A binding site that sets exposed leucine, valine and methionine among many carboxylates poses a mixed chemical problem: covering the greasy side chains also takes water away from the acids beside them. This is the surface that acyl carrier protein 1 presents to the antibody Fv followed here. All structures and binding effects below, however plausible, are computed predictions rather than measurements.

The target sequence: MDNIEQRVKKIVAEQLGVAEADIKNESSFVNDLGADSLDTVELVMALEDEFGMEIPDEEAEKITTVQQAIDYARANVKA

The starting Fv: VH: EVQLVQSGAEVKKPGESLKISCKASGYTKTWKFAGWVRQMPGKGLEWMGIILESLSVTRYSPSFQGQVTISADKSISTAYLQWSSLKASDTAMYYCARLDLRRRFFLYWGQGTLVTVSS VL: DIQMTQSPSSLSASVGDRVTITCQASQDLRRYLNWYQQKPGKAPKLLIYDASSLQTGVPSRFSGSGSGTDFTLTISSLQPEDIATYYCQQGKRPFAMTFGQGTKVEIK

Backbone model:
Amino acid sequence: MDNIEQRVKKIVAEQLGVAEADIKNESSFVNDLGADSLDTVELVMALEDEFGMEIPDEEAEKITTVQQAIDYARANVKA
Amino acid sequence: EVQLVQSGAEVKKPGESLKISCKASGYTKTWKFAGWVRQMPGKGLEWMGIILESLSVTRYSPSFQGQVTISADKSISTAYLQWSSLKASDTAMYYCARLDLRRRFFLYWGQGTLVTVSS
Amino acid sequence: DIQMTQSPSSLSASVGDRVTITCQASQDLRRYLNWYQQKPGKAPKLLIYDASSLQTGVPSRFSGSGSGTDFTLTISSLQPEDIATYYCQQGKRPFAMTFGQGTKVEIK
Repeated sequence: MDNIEQRVKKIVAEQLGVAEADIKNESSFVNDLGADSLDTVELVMALEDEFGMEIPDEEAEKITTVQQAIDYARANVKA
Repeated sequence: EVQLVQSGAEVKKPGESLKISCKASGYTKTWKFAGWVRQMPGKGLEWMGIILESLSVTRYSPSFQGQVTISADKSISTAYLQWSSLKASDTAMYYCARLDLRRRFFLYWGQGTLVTVSS
Repeated sequence: DIQMTQSPSSLSASVGDRVTITCQASQDLRRYLNWYQQKPGKAPKLLIYDASSLQTGVPSRFSGSGSGTDFTLTISSLQPEDIATYYCQQGKRPFAMTFGQGTKVEIK
């Protein structure tokens, strides 16, 4: 029943212009999905919007894979 | 207090190169992004592009991709806008501005650098 | 590429008049819409952020409203010092920002 993974993958697909089916949990935004550093910043901002949260800059810098985005969302979505 | 001080007005001829600067002072660690905005005489504001200074990664407006170079020297908190060959149509006021990424706006603006290109 | 269209392109009003400027986006911005004021010869100044939040030091006669694609800047009682050009700016895509074309406000 945890749909956070599905919501994250949808955001990644939309922001990076890739098919949802091509996204694996271990995918690196830069190395596997073709993102540059600014794409990853914008992706984090889209995650903030989806989950109604603010991600501190130092934490955002650590989110470089799909799994890391999922893990952060699971740990920080409370409302 | 944050201040953005731009280099002085320039009068150039077509074909000449130019590099203008924008030095920031009084900033915090969140001052990672410098943007450039063009305003042609009597016209509106046009976003040209932005740089993440720490990584020297740039994003350009499609209208300016390949027309200018945005760069930065993080060690002196300075961003640059550069042309390899100026055109008369480059005559404009150029503003630097610093993005507040979280609020998604330009809060701090330089005073502007007037660039005049005429033959 | 998010298009921003302001209306009107210019207006002339009397001191004390209520002035309304609109901004329409080609995509849903949620609340990521900002308003700037630019007086002649000066750099732009932030007035309103997040569609309706008043920046520090901005007079309370300025207000913003709207969400999604339709946004409004209102000056409740125009003052002589409000002569300026006003720009909306979308912040939804912070690395592909766009400005509206501007609305020039003059006193009759």

Residues are numbered sequentially along each chain, not by an antibody scheme. Each design is compared with the parent sequence, meaning the best one so far.

## Design 1: two glutamates in CDR-H3

Heavy-chain p.Leu101Glu/p.Arg104Glu is predicted to be severely damaging. In the parent sequence, Leu101 rests on target Val41 and Met45, while Arg104 lies against Met45 and pairs with Asp49. The mutant cannot be placed reliably, but two new carboxylates facing an acidic surface suggest repulsion, compounded by lost packing.

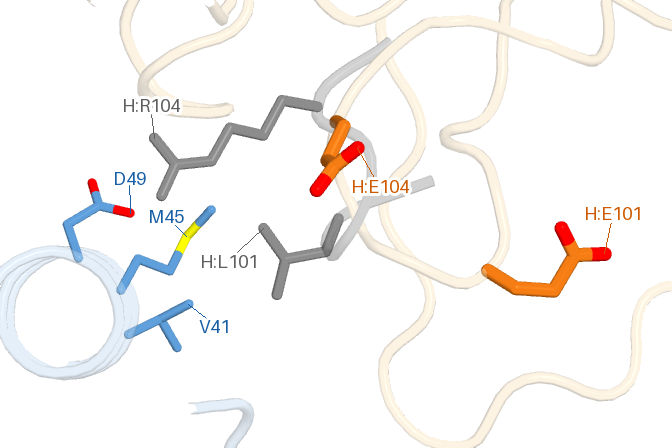
Heavy-chain p.Leu101Glu/p.Arg104Glu is overlaid on the parent pose, with old side chains gray, new ones orange, and target Val41, Met45 and Asp49 blue. In every panel, a dashed line is a polar contact in that particular model; a bond that most other predictions lack is treated as absent in the text.

## Design 2: two heavy-chain arginines

Heavy-chain p.Arg59Ser/p.Arg104Leu is predicted to be damaging. Arg59 normally bridges to target Asp36 and Asp39 and leans on Leu38. No trustworthy pose emerges, but neither replacement can form a salt bridge, so removing positive charge may be costly even without adding acids.

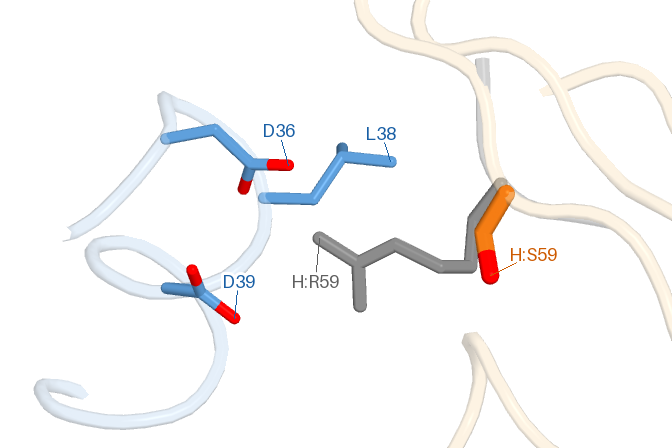
Heavy-chain p.Arg59Ser is overlaid on the parent pose beside target Asp36, Leu38 and Asp39.

## Design 3: CDR-H2 and CDR-L1

Together, heavy-chain p.Leu55Asp/light-chain p.Tyr32His are predicted to be advantageous. Leu55 only grazes target Ser37, whereas Asp55 hydrogen-bonds to it, plausibly a better match for a polar residue. His32 preserves the tyrosine's hydrogen bond and packing with target Asp49. Among other shifts, heavy-chain Trp31 gains target Val41 and Glu61, while heavy-chain Arg102 loses its bridge to Glu48. Both mutations enter the parent sequence, their contributions unseparated.

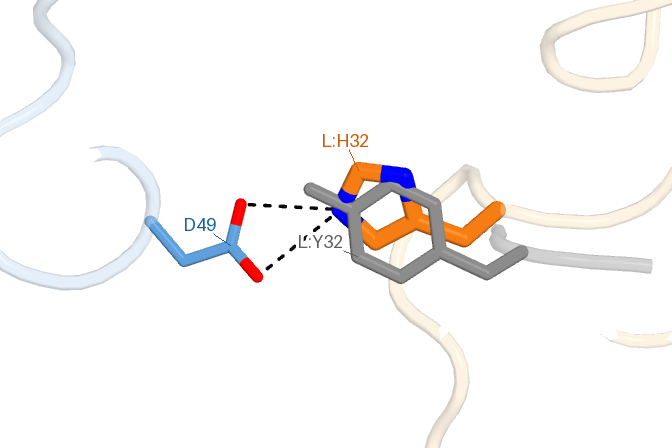
Light-chain p.Tyr32His is shown with target Asp49.

## Design 4: isoleucine and lysine

Heavy-chain p.Phe33Ile/light-chain p.Arg30Lys is predicted to be tolerated, with no real change. Ile33 scarcely reaches target Leu38, which the phenyl ring covers, and Lys30 gives up the arginine's packing and hydrogen bond to the backbone of target Asp49. These contacts may matter little, or a new one between heavy-chain Thr30 and target Asp57 may compensate. Neither mutation is kept.

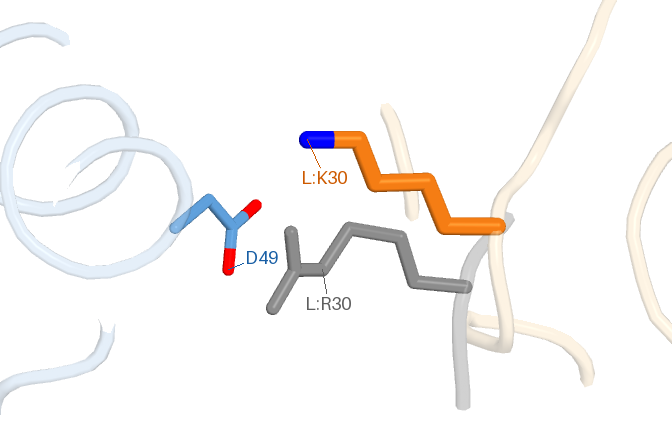
Light-chain p.Arg30Lys appears beside target Asp49.

## Design 5: light-chain position 31

The prediction for light-chain p.Arg31Lys is neutral. Neither side chain engages the target consistently, and the charge is conserved. The parent sequence stands.

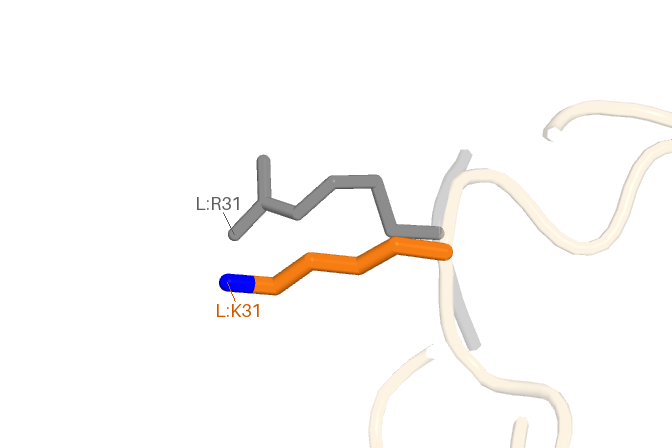
Light-chain p.Arg31Lys is shown with no target residue near enough to draw.

## Design 6: both CDR3 loops

Heavy-chain p.Arg102Lys/light-chain p.Phe95Tyr is predicted to be damaging. Arg102 only brushes target Glu54, Pro56 and Asp57, and lysine makes no lasting contact. Phe95 covers target Leu38, Val41 and Glu42, whereas tyrosine keeps only Glu42, adding a hydrogen bond. The hydroxyl may draw the ring off the hydrophobic patch, although the lysine could share the blame.

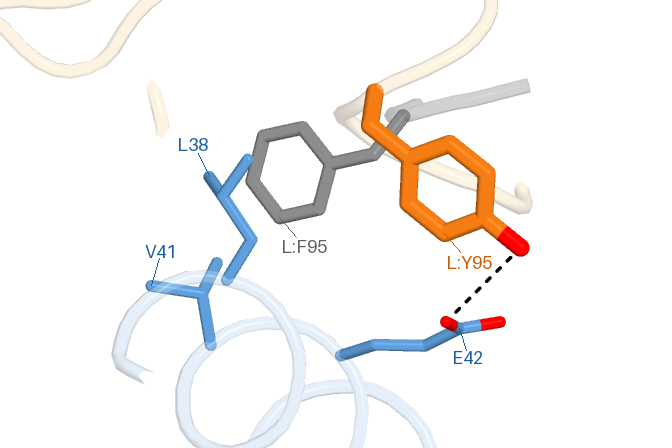
Light-chain p.Phe95Tyr is shown with target Leu38, Val41 and Glu42.

## Design 7: heavy-chain positions 55 and 101

The combination heavy-chain p.Asp55Leu/p.Leu101Phe is predicted to be damaging. Phe101 meets the same target Val41 and Met45 as leucine, so its bulk finds no new partner. Restoring Leu55 removes the hydrogen bond to target Ser37, and heavy-chain Trp31 leaves Glu61. This fits a useful role for Asp55 without isolating it.

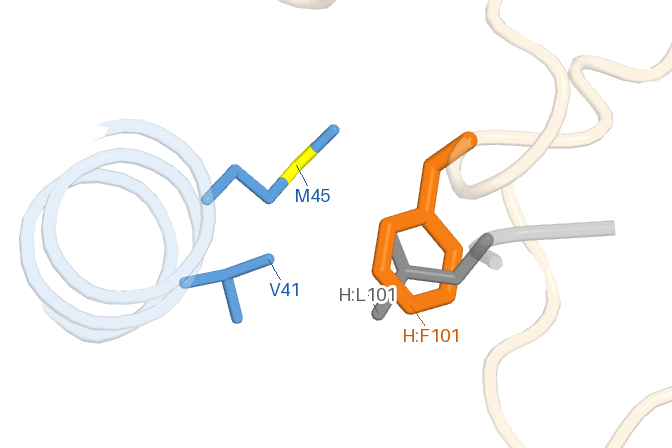
Heavy-chain p.Leu101Phe is drawn with target Val41 and Met45.

## Design 8: heavy-chain positions 55 and 59

With heavy-chain p.Asp55Leu/p.Arg59Tyr, the effect is predicted to be severely damaging. There is no dependable pose to inspect. Still, a leucine side chain cannot hydrogen-bond to target Ser37, nor can tyrosine balance the charges of Asp36 and Asp39, so this corner probably loses its polar anchoring.

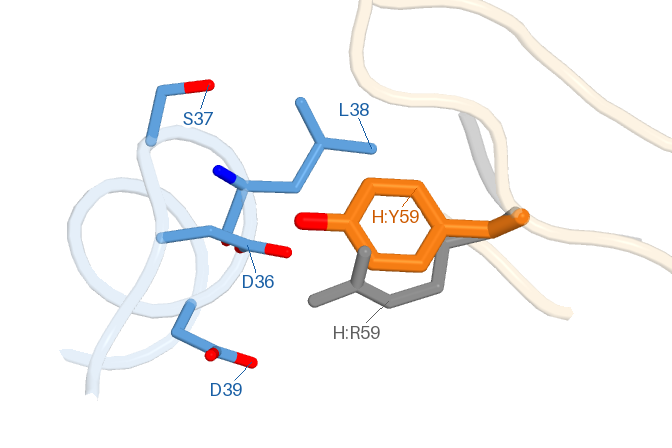
Heavy-chain p.Arg59Tyr is overlaid on the parent pose near target Asp36, Ser37, Leu38 and Asp39.

## Design 9: light-chain position 95

On its own, light-chain p.Phe95Leu is predicted to be advantageous. Leucine touches the same target Leu38, Val41 and Glu42, so its partners alone do not explain the gain. A smaller hydrophobe may let the Fv settle differently: heavy-chain Phe33 now reaches target Val41 and heavy-chain Thr30 reaches Asp57, although light-chain His32 loses its packing against Asp49. Leu95 is carried forward.

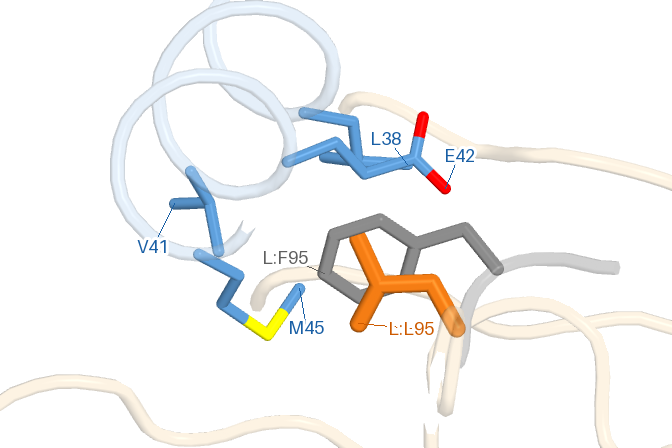
Light-chain p.Phe95Leu is shown among target Leu38, Val41, Glu42 and Met45.

## Design 10: tryptophan in CDR-L1

Light-chain p.Arg30Trp is predicted to be tolerated, without benefit. Arginine lies against target Asp49 and tryptophan finds no stable partner, suggesting that this contact is dispensable. Arg30 stays in the parent sequence.

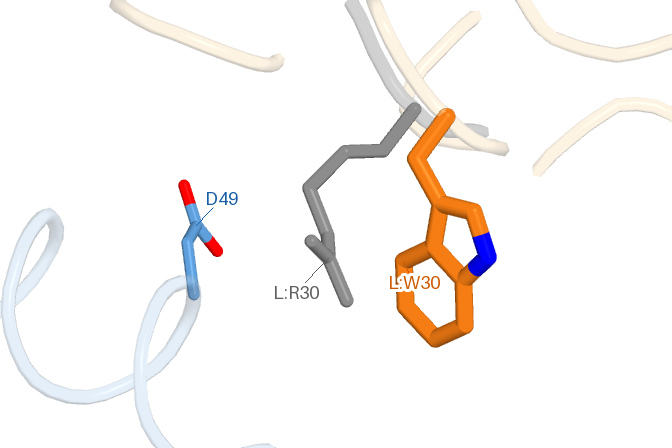
Light-chain p.Arg30Trp is drawn with target Asp49.

## Design 11: light-chain position 93

Essentially no change is predicted for light-chain p.Arg93Lys. The salt bridge to target Glu42 disappears, but lysine retains the charge, and heavy-chain Arg59 also pairs with Glu42 in the parent sequence, perhaps making this bridge redundant. The mutation is not kept.

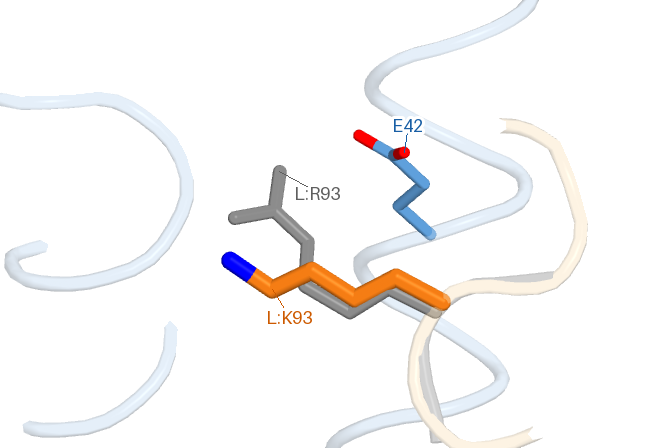
Light-chain p.Arg93Lys appears with target Glu42.

## Design 12: an arginine in each chain

Heavy-chain p.Arg59Val/light-chain p.Arg30Ser is predicted to be damaging. Val59 still touches target Leu38 but forfeits the bridges to Asp36, Asp39 and Glu42, while Ser30 loses target Asp49. Because design 10 sheds that last contact harmlessly, the missing charge at heavy-chain 59 is the likelier cause.

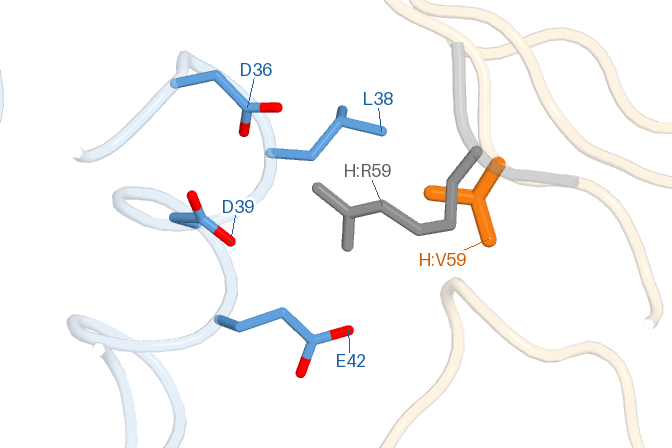
Heavy-chain p.Arg59Val is shown with target Asp36, Leu38, Asp39 and Glu42.

## Design 13: two light-chain hydrophobes

As a pair, light-chain p.Arg30Leu/p.Pro94Phe are predicted to be advantageous. Leu30 maintains the packing against target Asp49. Where proline touches only target Met45, Phe94 spans Leu38, Val41 and Met45, and its backbone hydrogen-bonds to Glu42, plausibly through the amide hydrogen that proline lacks. Heavy-chain Leu101 leaves Val41 and Met45, while heavy-chain Arg103 gains a bridge to target Glu48 and a hydrogen bond to the Ile55 backbone. Broader coverage of the patch may explain the gain, but neither mutation is tested alone. Both are carried forward.

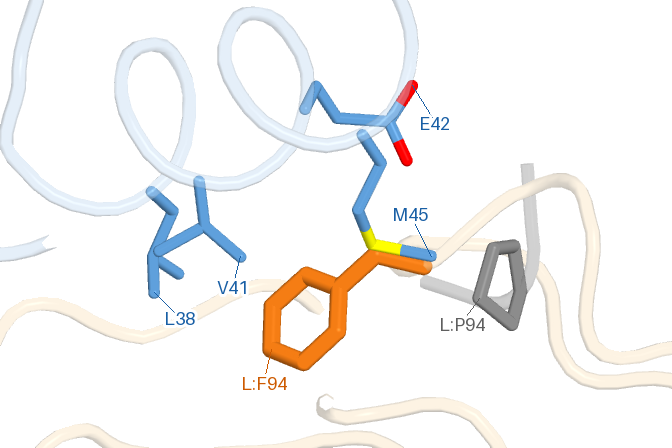
Light-chain p.Pro94Phe is shown among target Leu38, Val41, Glu42 and Met45.

## Design 14: aspartate and tyrosine

Heavy-chain p.Thr58Asp/light-chain p.Phe94Tyr is predicted to be severely damaging. Tyr94 keeps the backbone bond to target Glu42 but abandons Leu38, Val41 and Met45, and heavy-chain Arg103 loses Glu48 and Ile55. As in design 6, a hydroxyl seems ill suited to this patch. Asp58, like threonine, merely skims target Leu38, but its charge could also repel nearby acids.

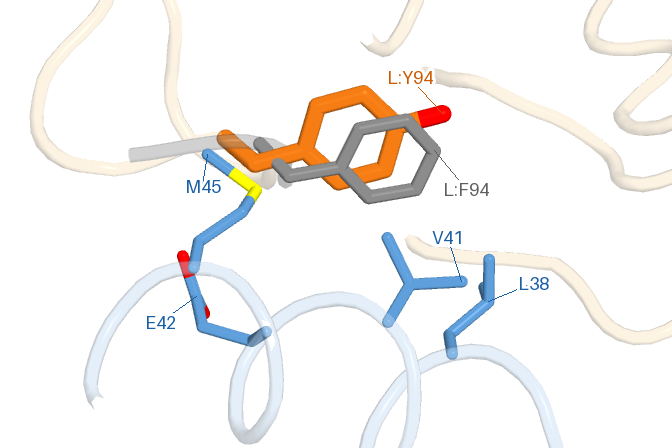
Light-chain p.Phe94Tyr is drawn with target Leu38, Val41, Glu42 and Met45.

## Design 15: heavy-chain positions 57 and 59

For heavy-chain p.Val57Phe/p.Arg59Lys, the result is predicted to be severely damaging. Phe57 retains valine's contacts with target Asp36 and Leu38, but Lys59 bridges to neither Asp36 nor Asp39, and light-chain Phe94 loses Leu38. Arginine's reach and forked guanidinium may matter beyond charge, though crowding by Phe57 is also possible.

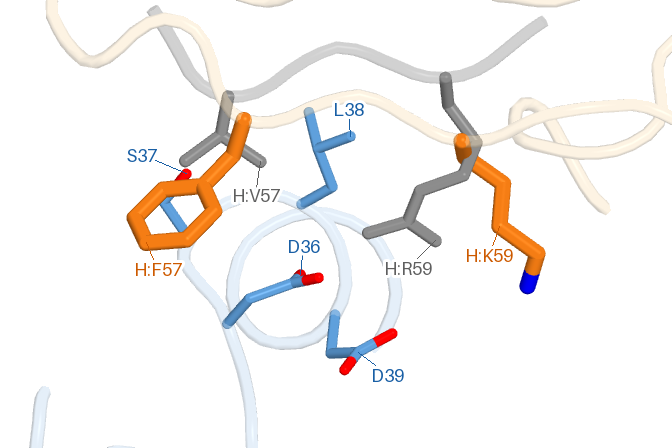
Heavy-chain p.Val57Phe/p.Arg59Lys is shown with target Asp36, Ser37, Leu38 and Asp39.

## What the target asks of a binder

Design 13 is the best overall, predicted to be far better than the start, with a confidently modelled interface. It carries heavy-chain p.Leu55Asp and light-chain p.Arg30Leu/p.Tyr32His/p.Pro94Phe/p.Phe95Leu.

Its sequence: VH: EVQLVQSGAEVKKPGESLKISCKASGYTKTWKFAGWVRQMPGKGLEWMGIILESDSVTRYSPSFQGQVTISADKSISTAYLQWSSLKASDTAMYYCARLDLRRRFFLYWGQGTLVTVSS VL: DIQMTQSPSSLSASVGDRVTITCQASQDLLRHLNWYQQKPGKAPKLLIYDASSLQTGVPSRFSGSGSGTDFTLTISSLQPEDIATYYCQQGKRFLAMTFGQGTKVEIK

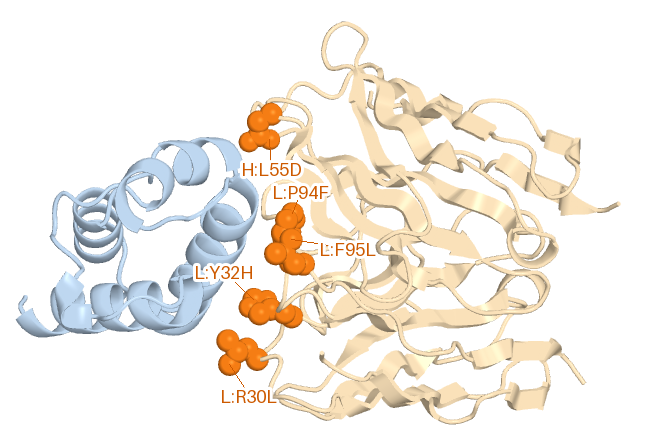
The final complex shows the target in pale blue and the Fv in pale orange, with side chains that differ from the start as orange spheres.

The predictions favor a nonpolar cover over target Leu38, Val41 and Met45, supplied by light-chain Phe94 and Leu95 with heavy-chain Trp31, Phe33 and Val57. Around it they favor heavy-chain arginines: Arg59 for target Asp36 and Asp39, Arg103 for Glu48 and Asp57, and Arg104 for Glu48 and Asp49. Heavy-chain Asp55 and light-chain His32 add hydrogen bonds to target Ser37 and Asp49, respectively, while light-chain positions 30, 31 and 93 allow some variation.

They disfavor replacing heavy-chain Arg59, acids at heavy-chain 101 and 104, and tyrosine at light-chain 94 or 95, although each of these warnings rests on paired mutations.